The starting design is a nanobody that sits against a helix of its target, a DUF4258 domain-containing protein, with a further hold on a nearby strand. The structures and binding effects described here are inferred by computation, not observed in experiments.

Target sequence: MSKVTYTEHLRLRLKVRKIPKEYPAKIYENPEQNFFDNAEQRRIAVKKLYYNKKMRNMMIVYDENDGFAEIVTIHPISDEKIVNRVISGRWIKNE

Starting nanobody: DVQLVESGGGLVQPGGSLRLSCAASESIFSGNIMAWYRQGPGEQRELVAVITSTGYAGYADSVKGRFTISRDNAKNMVYLLMSNLRPEDTAVYYCNRLGGSPWGQGTQVTVSS

The predicted pose of the binder on its target:
């Protein structure tokens, strides 16, 4: 498994948005969906996790190089947005 | 445990219609965004249509207005109603949850005079 680090931005977002600090690594290690964001040139992973009183798709944005992953941000995402990103070709299957 | 069975393909003339069906196991289907893909000869598999568990649907530009995706959550079924078919719709059609693997056998659709 790649070694995982969190950016300062991610650590702050976890604190401010009251997201469990284990969530970004949990999503990275066992994603349900993986994409490449063609607009931002970043990797995306998505997993349903309990957040704010219900199960939600939680997405992370991360970079990965030579067995290391740096997770940049986390936030919930709706099924509608996932569909729209994929249909438009912005998010493509992660290679 | 993982099962995807596509059916309903066949040979049809241009302008014709077909309705594809997909039976999916509970683990693939329940609560997930479901999708139809297709793969033409010598081509990569491409996304055709998607539908959320609540029925919100999206379509590739090439099929918008001609194809309709639907789902029956009680039966774990996904459907693709294809109308006004064109020769370029010729492909093996696959269903899966969005981003999922492995794949079923697919169902062949051939549009030819």
């Amino acid at each position: 498994m790649s070694k995982v680090t969190y950016t300062e931005h991610l650590r702050l977002r976890l604190k401010v948005r009251k997201i469990p600090k284990e969530y970004p690594a949990k999503i990275y290690e066992n994603p349900e969906q993986n994409f490449f964001d063609n607009a931002e040139q970043r990797r995306i992973a998505v997993k349903k996790l309990y957040y704010n009183k219900k199960m939600r798709n939680m997405m992370i944005v991360y970079d990965e190089n030579d067995g290391f992953a740096e997770i940049v941000t986390i936030h919930p995402i709706s099924d509608e947005k996932i569909v729209n990103r994929v249909i438009s070709g912005r998010w493509i299957k992660n290679e | 445990d993982v099962q995807l069975v596509e059916s309903g393909g066949g040979l049809v003339q241009p302008g014709g219609s077909l309705r594809l069906s997909c039976a999916a196991s509970e683990s693939i289907f329940s609560g997930n965004i479901m999708a139809w893909y297709r793969q033409g000869p010598g081509e990569q598999r491409e996304l055709v249509a998607v539908i959320t568990s609540t029925g919100y649907a999206g379509y590739a530009d090439s099929v918008k207005g001609r194809f309709t995706i639907s789902r029956d959550n009680a039966k774990n079924m996904v459907y693709l109603l294809m109308s006004n078919l064109r020769p370029e719709d010729t492909a093996v059609y696959y269903c899966n949850r969005l981003g999922g693997s492995p794949w079923g056998q697919g169902t062949q659709v051939t549009v030819s005079s």

Residues are numbered sequentially along each chain, not by an antibody scheme. In CDR1, the backbone of G31 hydrogen-bonds to the target's K48, and I33 rests against the target's D79, I82 and V83. Framework L47 meets the target's I87. In CDR2, V50 covers the target's V83 and I87, T52 meets its D79, and Y56 lies along its E80 and V83 while hydrogen-bonding to its N84. In CDR3, L98 leans on the target's V86. Each new design adds mutations to the working design, the best so far, and is compared with it.

Q: What does Y59F+L98M do? Y59 grazes the target's I87, and L98 leans on its V86.

A: Predicted binding is essentially unchanged, so neither mutation is kept. Both new side chains make the old contacts, as might be expected of similar replacements. Elsewhere, I33 leaves the helix for the target's Q33, and T54 gains a hydrogen bond to the target's D79.

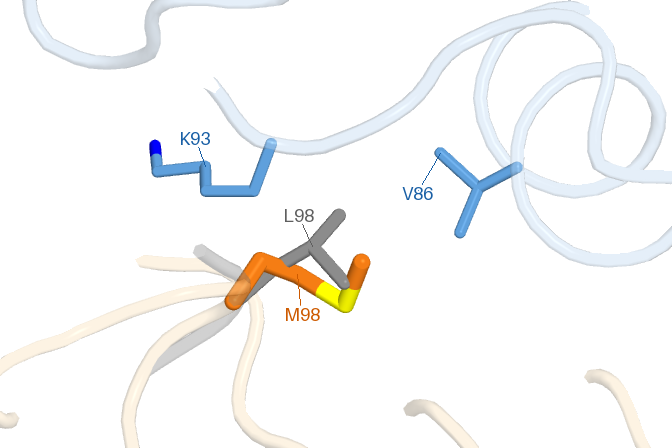
L98M near the target's V86 and K93, with the old side chain (laid onto the new pose) in gray, the new one in orange and target residues in blue. The close-ups each come from a single predicted structure, whose polar contacts are dashed; the text counts only contacts that most of the models share.

Q: G58 lightly touches the target's V83 and I87. How does G58I fare?

A: It is predicted to diminish binding and is dropped. The complex cannot be modelled reliably, so the new contacts are unknown. A side chain that branches so near the backbone may fit poorly here.

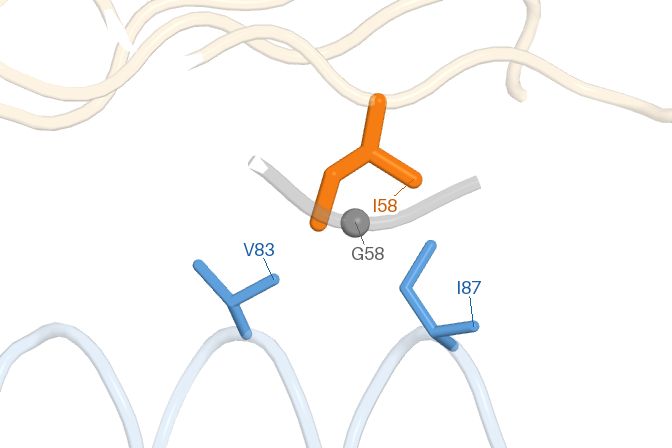
G58I with the target's V83 and I87.

Q: What about Y59L+G99A+S101G? Y59 grazes the target's I87, G99 brushes its K93, and S101 has no lasting contact.

A: The trio is predicted to boost binding and becomes the working design. A99 rests against the target's Q33 and makes a backbone hydrogen bond to its K93. L59 and G101 engage no more than their predecessors, and V50 loses the target's I87. The added CDR3 contacts are a plausible cause, though no mutation is tested alone.

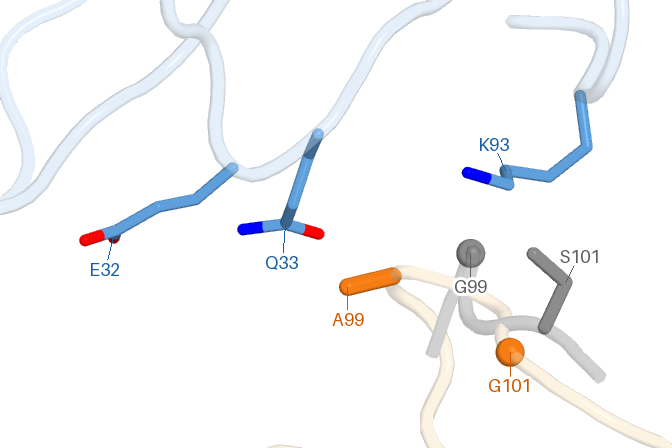
G99A and S101G with the target's E32, Q33 and K93.

Q: Y56 lies along the target's E80, V83 and N84, hydrogen-bonding to the last. G58 skims the target's V83 and I87, and L59 its I87. What follows from Y56W+G58Y+L59E?

A: This design is predicted to diminish binding sharply and is discarded. W56 loses the target's N84, Y58 meets its I87, and E59 makes no lasting contact. L47 comes away from the target's V86 and I87, although R97 gains a hydrogen bond to the target's E32 backbone and L98 reaches its V83. Two large rings may crowd the helix, but the new charge could also contribute.

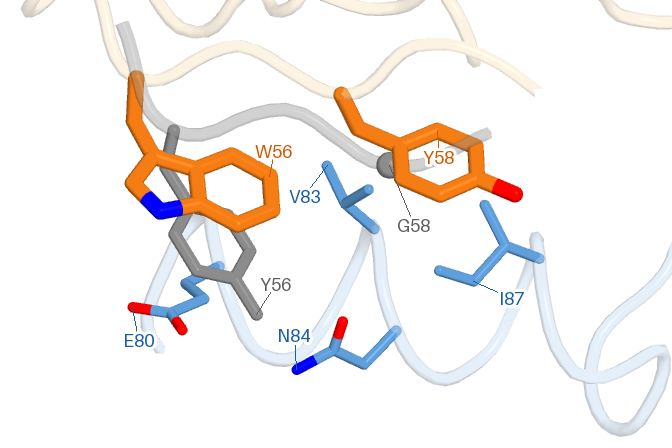
Y56W and G58Y with the target's E80, V83, N84 and I87.

Q: How does S30R+G58R+L59Y compare? S30 has no regular partner, G58 skims the target's V83 and I87, and L59 grazes its I87.

A: Binding is predicted to stay about level, and the working design stands. R58 lies across the target's V83 and I87 and hydrogen-bonds to its N84, while L47 loses the target's V86, perhaps offsetting the gain. R30 finds no partner, and Y59 only grazes the target.

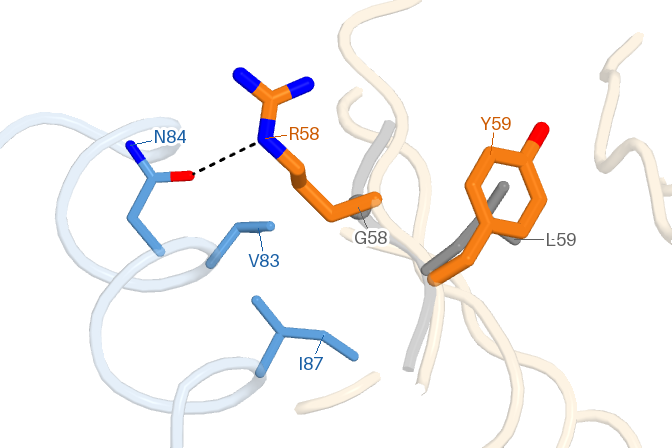
G58R and L59Y with the target's V83, N84 and I87.

Q: And G58R+L59Y alone, replacing the same light contacts with the target's V83 and I87?

A: Again, predicted binding hardly moves, and the pair is set aside. The same contacts are gained and lost, so S30R appears to matter little. Position 58 can evidently hold a long side chain, and arginine's flexibility may let it fit where isoleucine seems not to.

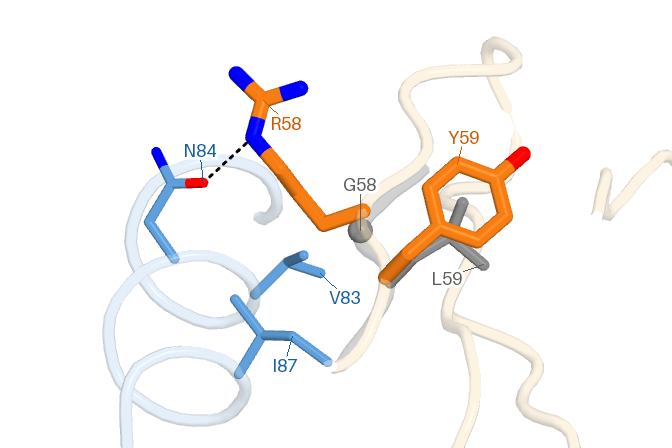
G58R and L59Y beside the target's V83, N84 and I87.

Q: V50 rests on the target's V83. What happens with V50W?

A: The mutation is predicted to diminish binding greatly and is left behind. No dependable pose emerges. Tryptophan is probably too bulky for a position so close to the helix.

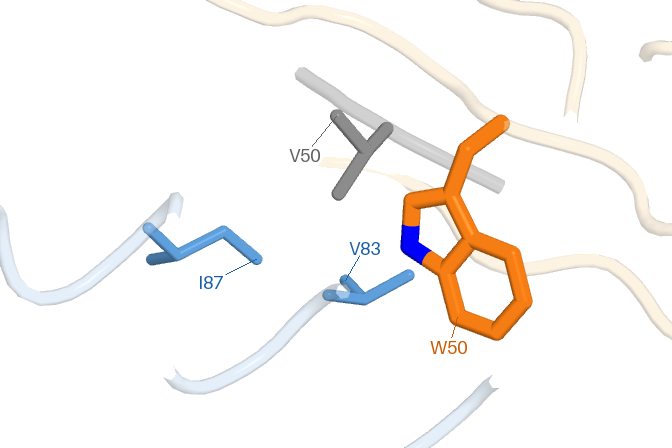
V50W with the target's V83 and I87.

Q: What does V50P+G101S do? V50 meets the target's V83, while G101 has no lasting contact.

A: Together they are predicted to boost binding, and both are carried forward. P50 touches the target's V83 and I87, while the restored S101 stays out of contact. R97 gains a hydrogen bond to the target's E32 backbone, and L98 and A99 both reach its F35. Proline's compact nonpolar ring may seat the helix better, though its effect is not separated from that of G101S.

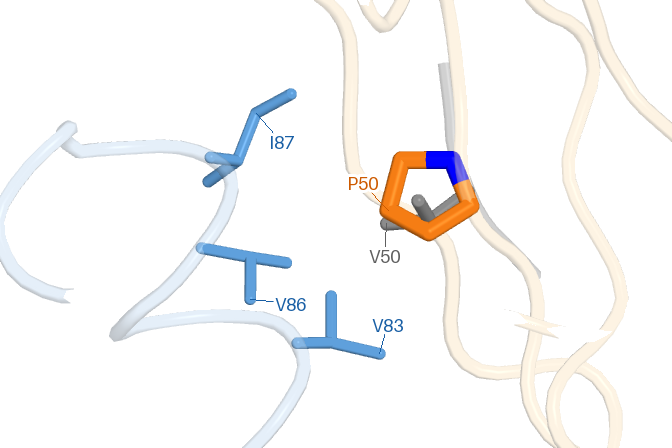
V50P with the target's V83, V86 and I87.

Q: N32 brushes the target's K48, and S53 its D79. How does N32W+S53G turn out?

A: It is predicted to diminish binding substantially, and the working design stays. The pose shifts, with W32 against the target's E32 and G53 out of contact. G31 loses its bond to the target's K48, and I33 trades the target's D79 and V83 for its Q33. T54 gains a hydrogen bond to the target's D79. The large ring may pull CDR1 out of place, or glycine may loosen CDR2.

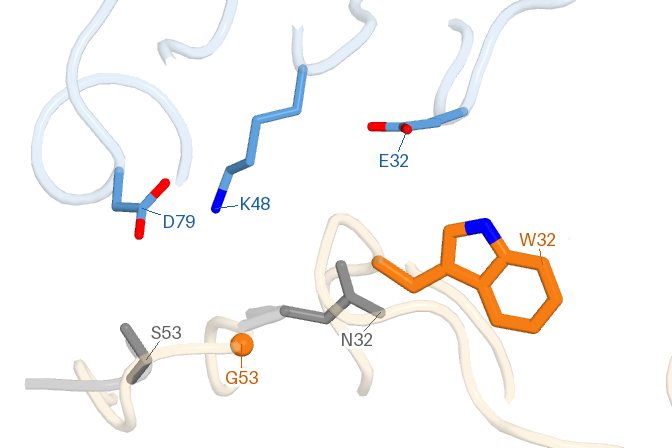
N32W and S53G with the target's E32, K48 and D79.

Q: T52 presses against the target's D79. What is the effect of T52S?

A: Removing this one methyl group is predicted to boost binding, and S52 joins the working design. It touches the target's D79, E80 and V83 only lightly, so the contacts offer no clear explanation. The smaller side chain may ease crowding while retaining a hydroxyl near the acidic residues.

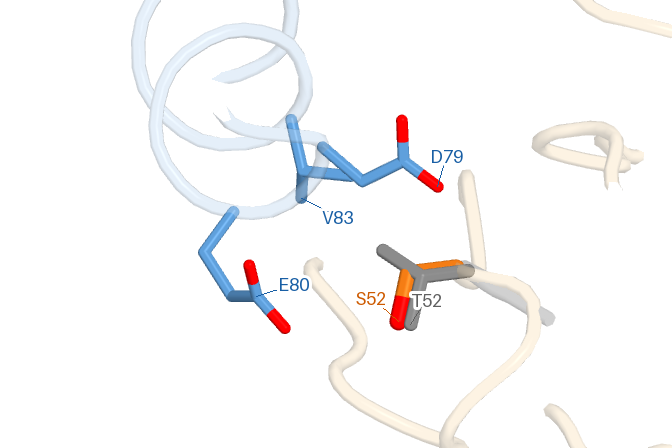
T52S with the target's D79, E80 and V83.

Q: What about Y56F? Y56 covers the target's E80, V83 and N84 and hydrogen-bonds to that asparagine.

A: No appreciable change in binding is predicted, and tyrosine stays. F56 covers the same three residues without the hydrogen bond, and T54 loses a hydrogen bond to the target's E80. The ring seems to matter more than its hydroxyl.

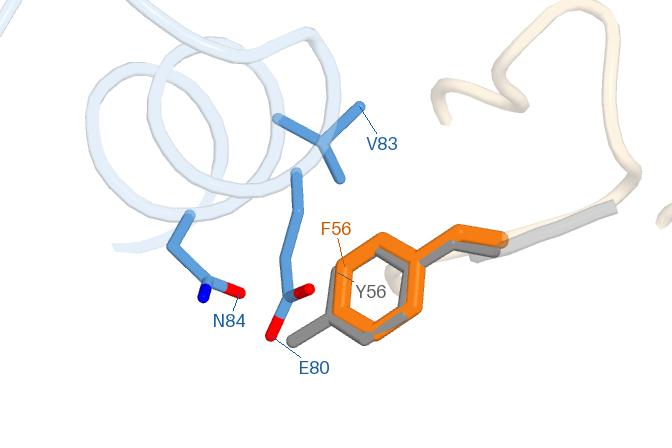
Y56F with the target's E80, V83 and N84.

Q: S52 skims the target's D79, E80 and V83, and R97 hydrogen-bonds to its E32 backbone. What does S52G+R97K bring?

A: The pair is predicted to diminish binding markedly and is not adopted. G52 grazes the target's D79 and V83, and S53 gains hydrogen bonds to that aspartate. K97 has no steady partner, and A99 loses the target's Q33 and F35. Lysine keeps the charge but lacks arginine's broad hydrogen-bonding tip, which may help anchor CDR3. Glycine could share the blame.

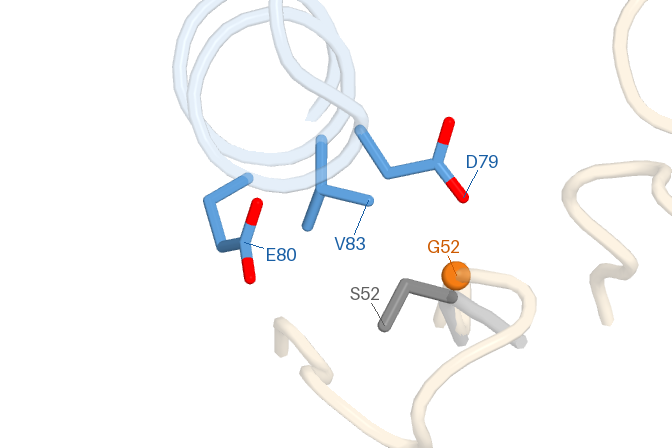
S52G with the target's D79, E80 and V83.

Q: How does S52Y+R97K fare, replacing the same light helix contacts and the same bond to the target's E32?

A: This too is predicted to diminish binding steeply, and it is dropped. The pose is too uncertain to read contacts from. Tyrosine may overfill position 52, but R97K clouds that inference.

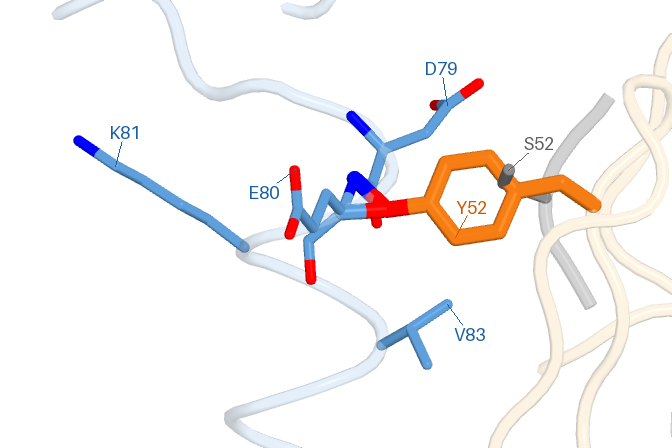
S52Y with the target's D79, E80, K81 and V83.

Q: I33 rests against the target's D79, I82 and V83. What does I33V do?

A: The shorter side chain is predicted to diminish binding, so isoleucine remains. V33 keeps the target's D79 and V83 but no longer reaches its I82, suggesting that the extra carbon provides useful nonpolar contact.

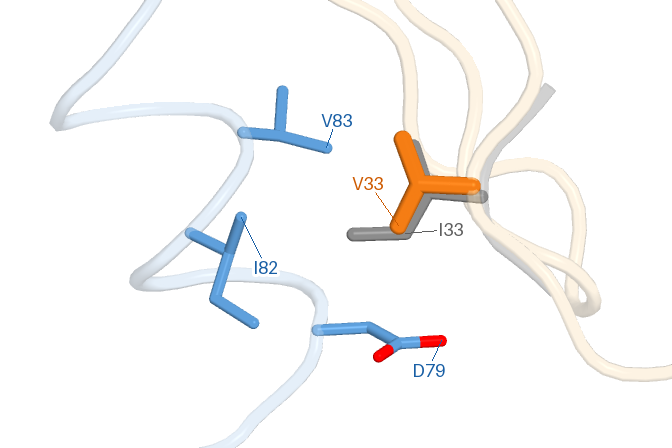
I33V with the target's D79, I82 and V83.

Q: What follows from N32S+S53A+R97K? N32 brushes the target's K48, S53 grazes its D79, and R97 bonds to its E32 backbone.

A: The combination is predicted to diminish binding and is set aside. A53 still grazes the target's D79, but neither S32 nor K97 holds a contact. Every design with R97K fares worse, which points to the lost arginine bond, although that mutation never appears alone.

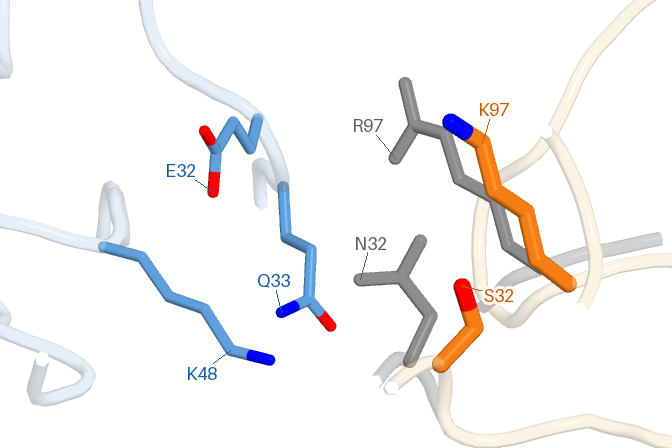
R97K and N32S with the target's E32, Q33 and K48.

Q: The backbone of G31 hydrogen-bonds to the target's K48, which N32 also brushes. How does G31Q+N32D compare?

A: It is predicted to diminish binding severely and is not kept. Q31 preserves the backbone bond, but D32 makes no steady contact. R97 loses its bond to the target's E32, and A99 leaves the target's F35. A reshaped CDR1, or repulsion between D32 and the target's E32, might disturb CDR3.

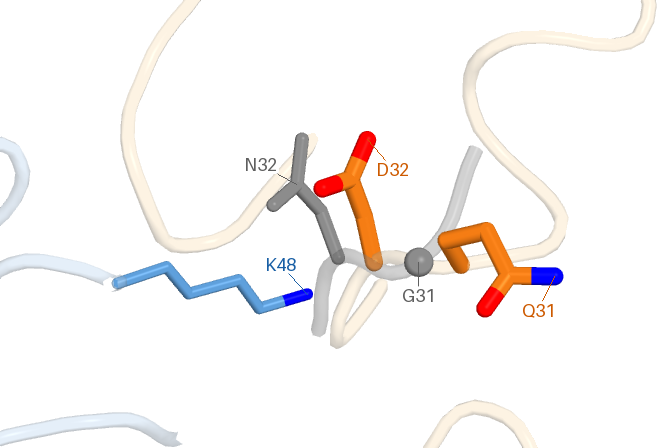
G31Q and N32D with the target's K48.

The best design overall carries V50P+T52S+Y59L+G99A. Its interface is modelled with confidence, and it is predicted to bind far better than the starting nanobody.

Final nanobody: DVQLVESGGGLVQPGGSLRLSCAASESIFSGNIMAWYRQGPGEQRELVAPISSTGYAGLADSVKGRFTISRDNAKNMVYLLMSNLRPEDTAVYYCNRLAGSPWGQGTQVTVSS

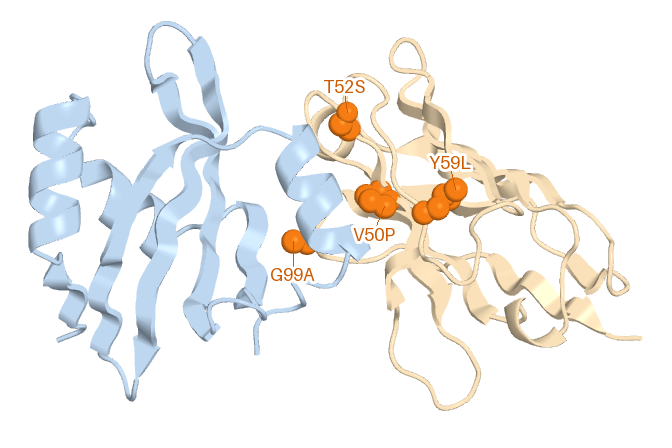
The whole final complex, with the target in pale blue, the nanobody in pale orange and side chains that differ from the start as orange spheres.

Against this target, the predictions favor close-fitting nonpolar cover of the helix at I82, V83, V86 and I87. The binder supplies it with a full-length isoleucine at 33, leucines at 47 and 98, and a compact proline at 50. Toward the helix's polar start, the predictions favor a small serine at binder position 52 and a six-membered aromatic ring at 56, whose hydrogen bond to the target's N84 appears optional.

Along the target's strands, the favored arrangement has the binder's G31 backbone bonded to K48, its R97 bonded to the E32 backbone, its L98 against F35 and its A99 against Q33 and F35. The predictions argue against tryptophan at binder position 50, isoleucine at 58 and valine at 33. Less firmly, since these mutations come only in combinations, they argue against lysine at 97, replacing N32, and larger rings at 52, 56 or 58.